# A nanobody against an Escherichia coli glycosyltransferase

Our target was a glycosyltransferase from Escherichia coli, possibly just one domain of it.

Target sequence: MINKTIIFDERPAASVASSFHVAYGIDKNFLFFFFFSITSVLLHNNDVSFVFHVFIDDIPEADIQRLSQLAKSYHTCIQIHLVNCERLK

Starting nanobody: QVKLEESGGGSVQTGGSLRLTCAASGRTSGISTIGWFRQAPGKEREFVSGINLDYSYKGYADSVKGRFTISRDNAKNTVDLQMNSLKPEDTAIYYCAAADGSGDMFDDKSYDYWGQGTQVTVSS

Backbone model:
Amino acid sequence: MINKTIIFDERPAASVASSFHVAYGIDKNFLFFFFFSITSVLLHNNDVSFVFHVFIDDIPEADIQRLSQLAKSYHTCIQIHLVNCERLK
Amino acid sequence: QVKLEESGGGSVQTGGSLRLTCAASGRTSGISTIGWFRQAPGKEREFVSGINLDYSYKGYADSVKGRFTISRDNAKNTVDLQMNSLKPEDTAIYYCAAADGSGDMFDDKSYDYWGQGTQVTVSS
Repeated sequence: MINKTIIFDERPAASVASSFHVAYGIDKNFLFFFFFSITSVLLHNNDVSFVFHVFIDDIPEADIQRLSQLAKSYHTCIQIHLVNCERLK
Repeated sequence: QVKLEESGGGSVQTGGSLRLTCAASGRTSGISTIGWFRQAPGKEREFVSGINLDYSYKGYADSVKGRFTISRDNAKNTVDLQMNSLKPEDTAIYYCAAADGSGDMFDDKSYDYWGQGTQVTVSS
């Protein structure tokens, strides 16, 4: 169950309507591979606007900060969908 | 010492819109996060939306995503919550909160300063 969303949106306004949406379902142990994957997508598709959707149950604060910096560097959008957060309280 | 003051609350019909404003005053330079929480009668206080001022990212509860938009006005030193497509379930007292330092944006225990709250009522 998705309870909360964190949004990093650094896209140019002109490219928002034409973005291609990509989804990843991972846990926090796979965040490194996620970072590697979206960096590769962005480097090989620099003429395409993306929204990257991440479905994850927990994300460390340091990784949230890293995602913010990545979104700024590549002018992309990352949405983190936190699933089952209530169960872990 | 930081003071938070909410404004913009009121009554609207289902489908209506309201814009809440949180004005921060005092020693605000250390504030890292502004959040909106709400509490309906007989329910626990719940996270609505938040904005991280240092890293410029926004959080939303799924129940409001797509309908509510949080934004920052640097010139006015305010944080606004634009509430569209309001439903009776959105009826609650809305609180602005501010965190000094890092913490979980979604957890009310991470917030050091709280406003007095503003009532939002959505009728059928």

Numbering runs sequentially along each chain, rather than by an antibody scheme. All structures and outcomes here were computed, and none was measured in the laboratory.

The starting nanobody lay along a target strand. Its K58, in CDR2, and the framework residues Y60 and D62 made backbone-to-backbone hydrogen bonds with the target's I7, T5 and N3, respectively. Nearby, its K65 touched target T5 and hydrogen-bonded to Q79.

CDR2 also reached a target helix, with Y55 meeting Q65 and S68, and Y57 lying between that helix and the strand. From CDR3, F106 rested against the target's K4, I6 and L82.

Each variant was built on, and compared with, the best design so far, which I'll call the reference.

## The CDR3 contact and the CDR2 loop

We began with F106Y, adding a hydroxyl to the ring that touched target K4, I6 and L82. The result was a predicted loss, and the variant could not be placed reliably on the target. A polar group may be costly against such a largely hydrocarbon surface.

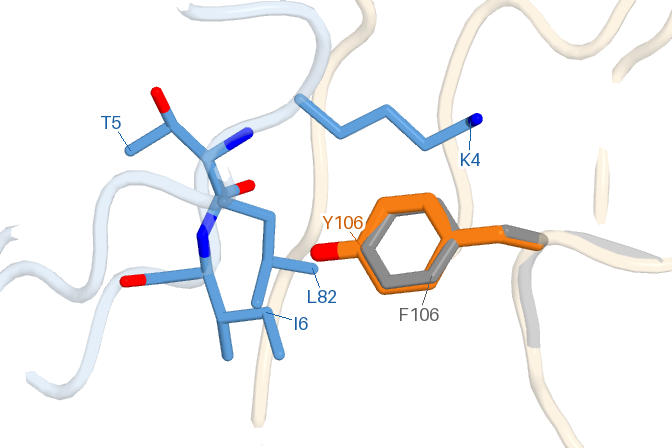
F106Y overlaid on the reference pose near target K4, T5, I6 and L82, with the old side chain gray, the new one orange and target residues blue. The close-ups each come from a single predicted structure, whose polar contacts are dashed; the discussion ignores those that don't recur across predictions.

Next came S56R, replacing a serine that only grazed the target's K72. Computed binding stayed about level, so the serine remained. The arginine formed a salt bridge with target E10 but also brought its positive charge near K72, and the attraction and repulsion may have cancelled.

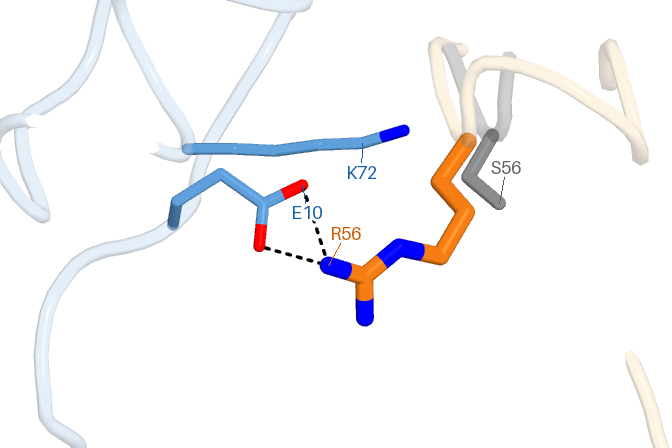
S56R beside the target's E10 and K72.

L53F changed a CDR2 residue that had no persistent contact with the target. The modelled interface improved greatly, and this variant became the reference. The phenylalanine made no lasting contact either, but the binder's Y55 now touched target I64, while the hydrogen bonds from Y57 to target E61 and from D62 to target T5 disappeared. Perhaps the larger ring reshaped or supported the loop, though the contacts alone don't explain the gain.

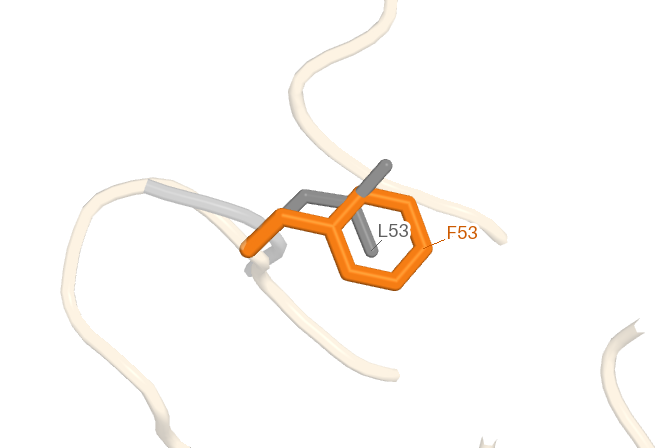
L53F, with no target residue close enough to be drawn.

## Where the strand meets the helix

F53I/S56G/Y57L altered three CDR2 positions. In the reference, F53 was clear of the target, S56 now hydrogen-bonded to its K72, and Y57 nestled against its I6, F8 and I64. This variant came out far behind in the prediction, with no dependable binding pose. It removed two aromatic rings and introduced a flexible glycine, so we couldn't assign the loss to one replacement.

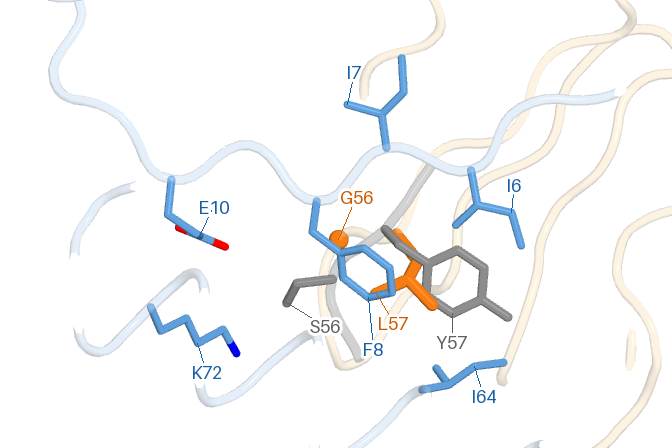
Y57L and S56G overlaid on the reference pose, with target I6, I7, F8, E10, I64 and K72.

Y57V changed only the tyrosine facing target I6, F8 and I64. Computed binding fell sharply, and the position of the nanobody became uncertain. Valine is hydrophobic, but it probably cannot span strand and helix as tyrosine did.

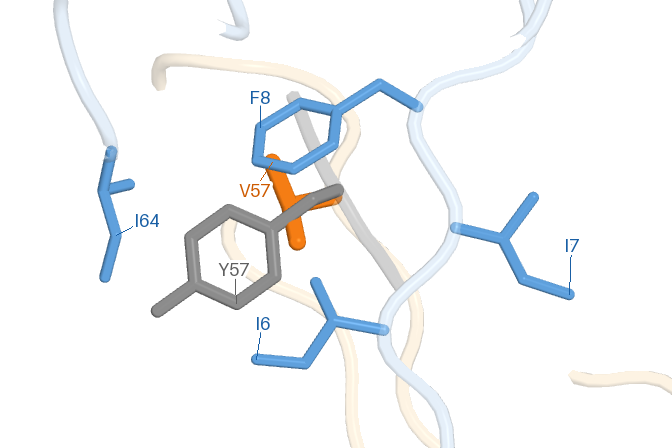
Y57V overlaid on the reference pose among target I6, I7, F8 and I64.

With G59R, a long, charged side chain replaced a glycine that just brushed target T5 and I6. We saw a large predicted loss, and no convincing pose emerged. This glycine sat between the binder's strand-pairing residues K58 and Y60, where there may be little room for a side chain.

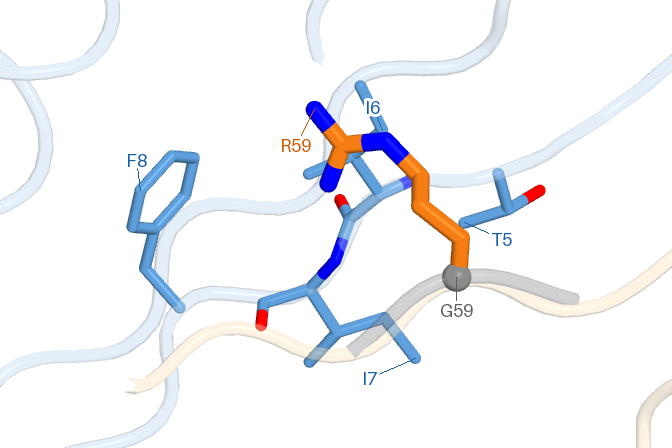
G59R overlaid on the reference pose beside target T5, I6, I7 and F8.

## Across the binding face

Y55S/K58L/F106I involved three separate contacts. Y55 lay against target I64 and Q65, with a backbone hydrogen bond to S68; K58 paired with the backbone of target I7; and F106 covered target K4, I6 and L82. The modelled interface deteriorated badly, leaving no trustworthy arrangement of the two proteins. Losing two rings could have removed much of the packing, but the individual effects weren't separable.

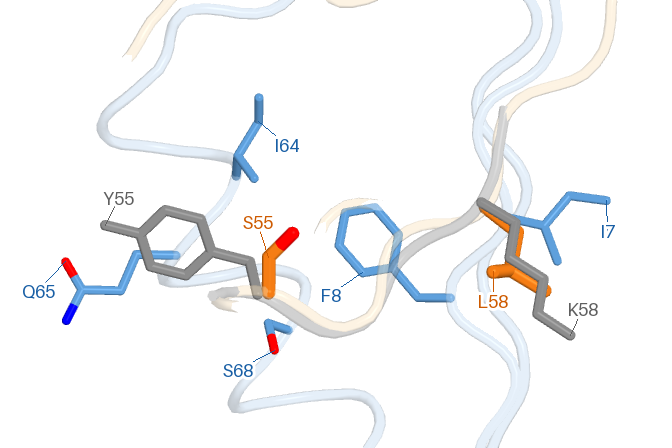
Y55S and K58L overlaid on the reference pose, with target I7, F8, I64, Q65 and S68.

Y55F/Y57P/S102L replaced both tyrosines that met the target helix, along with a CDR3 serine that skimmed target E61. In the prediction it finished far behind, without a settled pose. Proline lacks a backbone NH and restricts the chain's shape, making it a plausible cause, although the other replacements may have contributed.

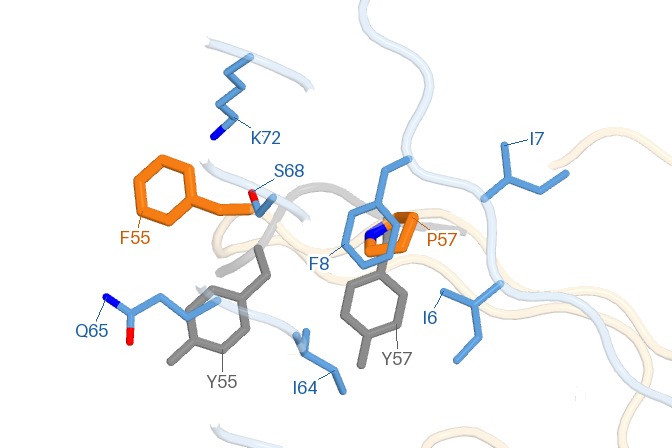
Y55F and Y57P overlaid on the reference pose, with target I6, I7, F8, I64, Q65, S68 and K72.

Then F106I was tried alone, putting a branched side chain in place of the ring against target K4, I6 and L82. The predicted loss was large, and the binding mode was left unresolved. This replacement could therefore have been enough to account for the Y55S/K58L/F106I result. Taken with F106Y, it suggested that this patch suits a flat, wholly nonpolar ring.

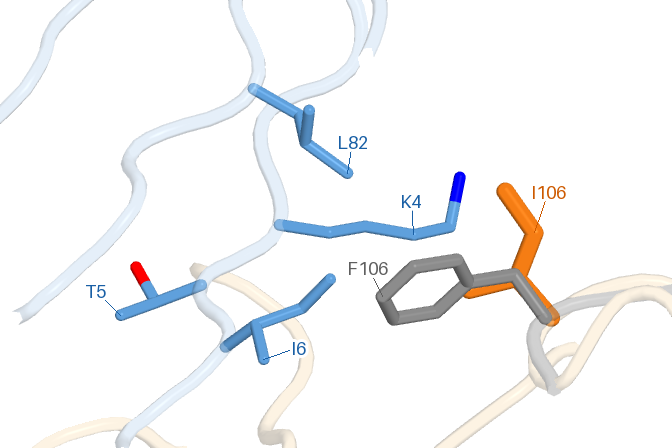
F106I overlaid on the reference pose near target K4, T5, I6 and L82.

Y57M offered target I6, F8 and I64 a long, flexible side chain in place of their tyrosine partner. Computed binding went down steeply, with no well-defined placement. Methionine has more reach than valine, so reach and hydrophobicity apparently weren't enough.

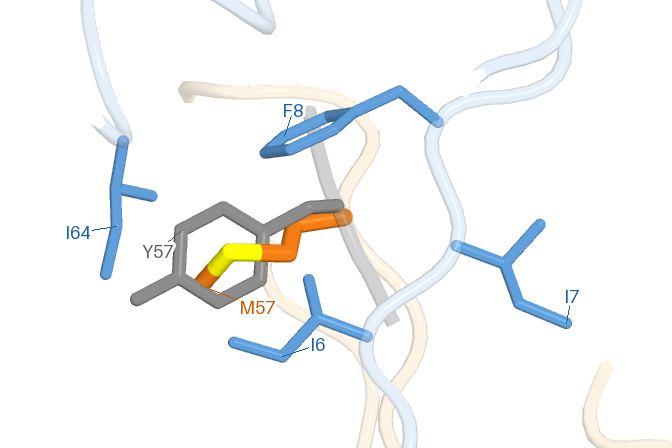
Y57M among target I6, I7, F8 and I64.

S56I/K58F/F106E changed the serine bonded to target K72, the lysine paired with target I7, and the ring on target K4, I6 and L82. Here the modelled interface deteriorated severely, and no credible pose remained. A carboxylate would be poorly suited to I6 and L82, even with K4 nearby, but this variant didn't isolate that effect.

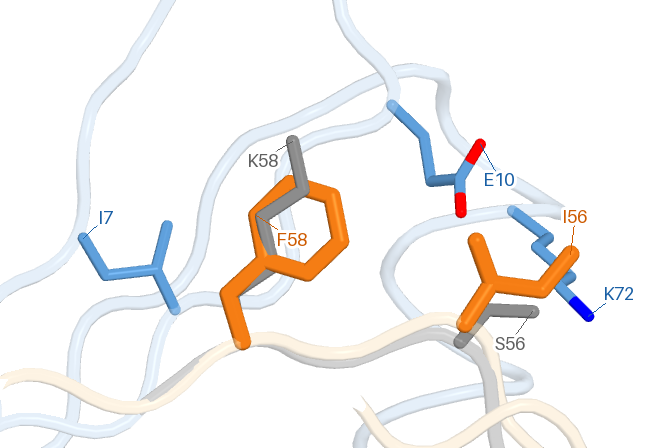
K58F and S56I overlaid on the reference pose beside target I7, E10 and K72.

In Y55Q/K58M/S102Q, the outgoing residues were the tyrosine on target I64, Q65 and S68, the lysine alongside target I7, and the serine at the edge of target E61. The variant came out behind in the prediction. Even so, Q55 and M58 kept the contacts of their predecessors, and only the faint contact at position 102 vanished. Glutamine may cover the helix less fully than tyrosine, but the contacts gave no clear explanation.

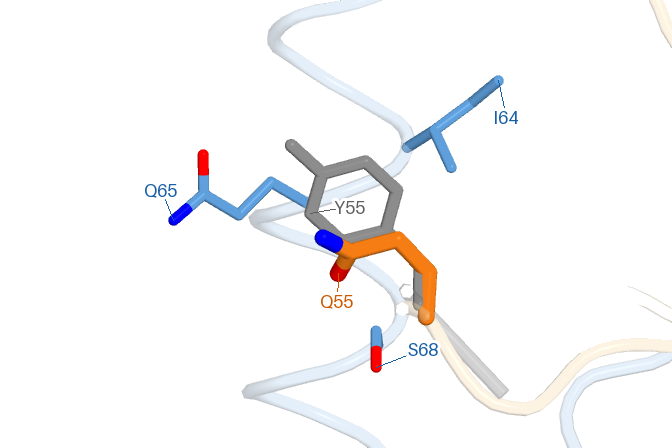
Y55Q against target I64, Q65 and S68.

Y57F removed just the hydroxyl from the ring lying against target I6, F8 and I64. It brought a large predicted loss, and the pose could no longer be trusted. The contacts didn't explain this, because the hydrogen bond to target E61 was already absent from the reference. Evidently the prediction depended on something about tyrosine beyond its aromatic ring.

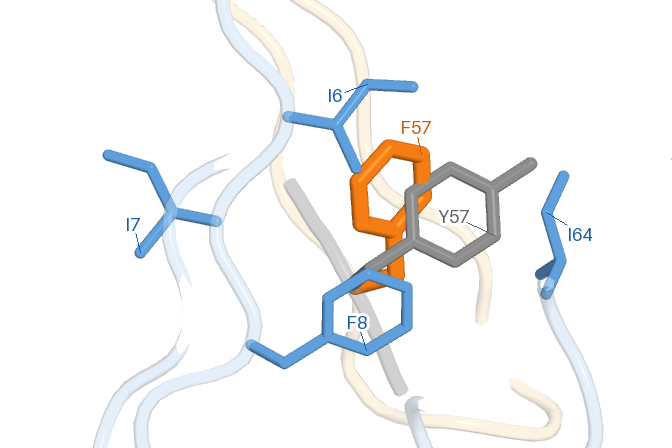
Y57F overlaid on the reference pose among target I6, I7, F8 and I64.

## The charged pair and the strand edge

S56R returned, this time with F53 present and the serine hydrogen-bonded to target K72. Computed binding went up, and the variant became the reference. The arginine again formed a salt bridge with target E10 and sat near the like charge of K72, but now it also packed against that lysine. F53 may have positioned the loop to allow this, a reminder that a replacement's effect can depend on its neighbours.

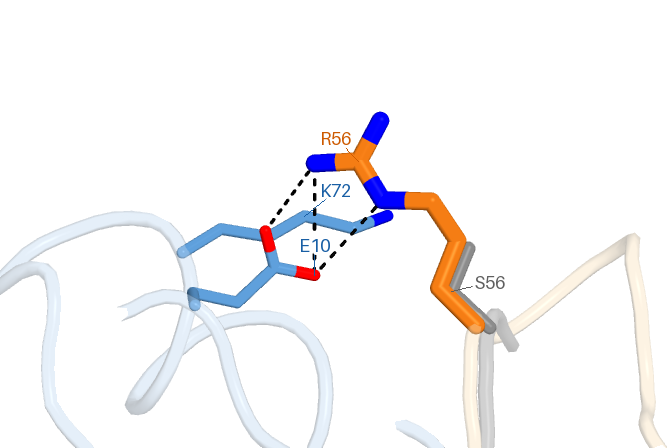
S56R with the target's E10 and K72.

K58V/D100L/S102N combined a change at the lysine paired with target I7 with two in CDR3, where D100 had no stable target contact and S102 lightly touched target E61. This gave a predicted gain, and all three replacements were carried forward. V58 kept the backbone hydrogen bond and added side-chain contact with I7, while L100 stayed clear of the target and N102 only grazed E61. Valine favors strands and suits a hydrophobic neighbour, so it was a plausible contributor, but it was never tested alone.

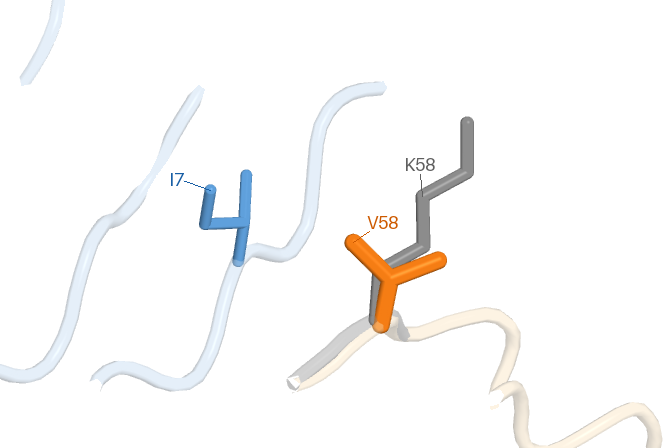
K58V alongside the target's I7.

R56D reversed the charge of the residue that bridged to target E10 and leaned on target K72. The modelled interface deteriorated. Aspartate kept contact with K72 and formed a salt bridge with it, but now faced a like charge at E10. Either charge thus met both attraction and repulsion, and arginine's longer side chain may have managed the compromise better.

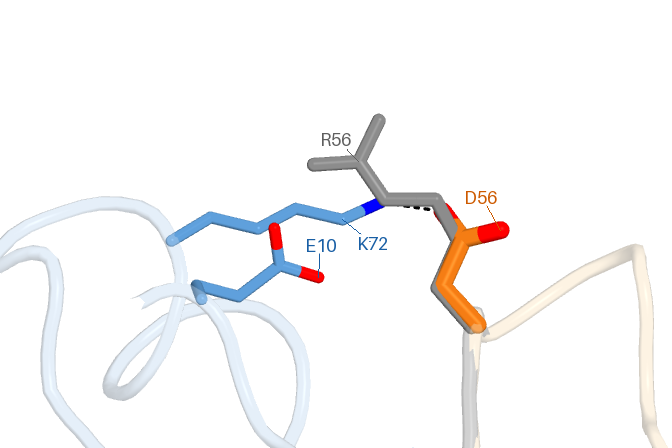
R56D near the target's E10 and K72.

R56K/Y57F/V58L made three conservative replacements, at the arginine by target E10 and K72, the tyrosine on target I6, F8 and I64, and the valine against target I7. Computed binding dropped heavily, and no reliable pose was found. Y57F alone had already caused a large predicted loss, so we learned little about K56 or L58.

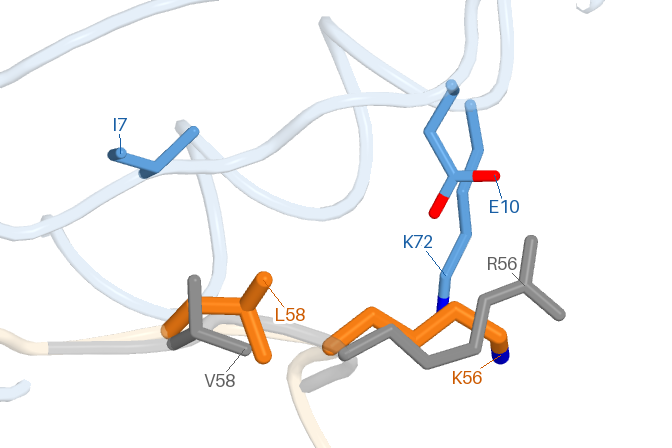
R56K and V58L overlaid on the reference pose, with target I7, E10 and K72.

## The whole interface

The best design carried L53F/S56R/K58V/D100L/S102N. It came out far ahead of the starting nanobody in the prediction, and its interface was modelled with confidence.

Final sequence: QVKLEESGGGSVQTGGSLRLTCAASGRTSGISTIGWFRQAPGKEREFVSGINFDYRYVGYADSVKGRFTISRDNAKNTVDLQMNSLKPEDTAIYYCAAALGNGDMFDDKSYDYWGQGTQVTVSS

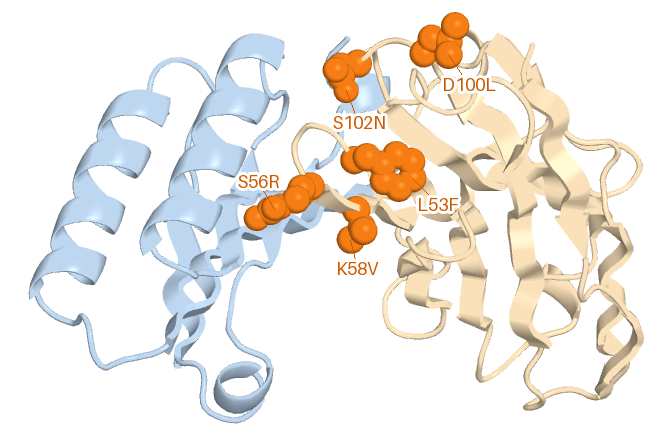
The final complex, with the target pale blue, the binder pale orange and side chains that differ from the start shown as orange spheres.

So what did this target want? The predictions favored backbone pairing from binder V58, Y60 and D62 to target I7, T5 and N3, with V58 and Y60 also covering I7, and K65 touching T5. Around that pairing, they favored tyrosine at binder position 57 for target I6, F8 and I64, and phenylalanine at 106 for target K4, I6 and L82.

They also favored arginine at binder position 56, reaching target E10, provided that phenylalanine occupied position 53, away from the interface. Y55 remained against the target helix, though it was only ever replaced in combination.

The changes to avoid, by these predictions, were arginine in place of the binder's G59, aspartate at 56, and departures from Y57 or F106, where even removing or adding one hydroxyl lowered computed binding.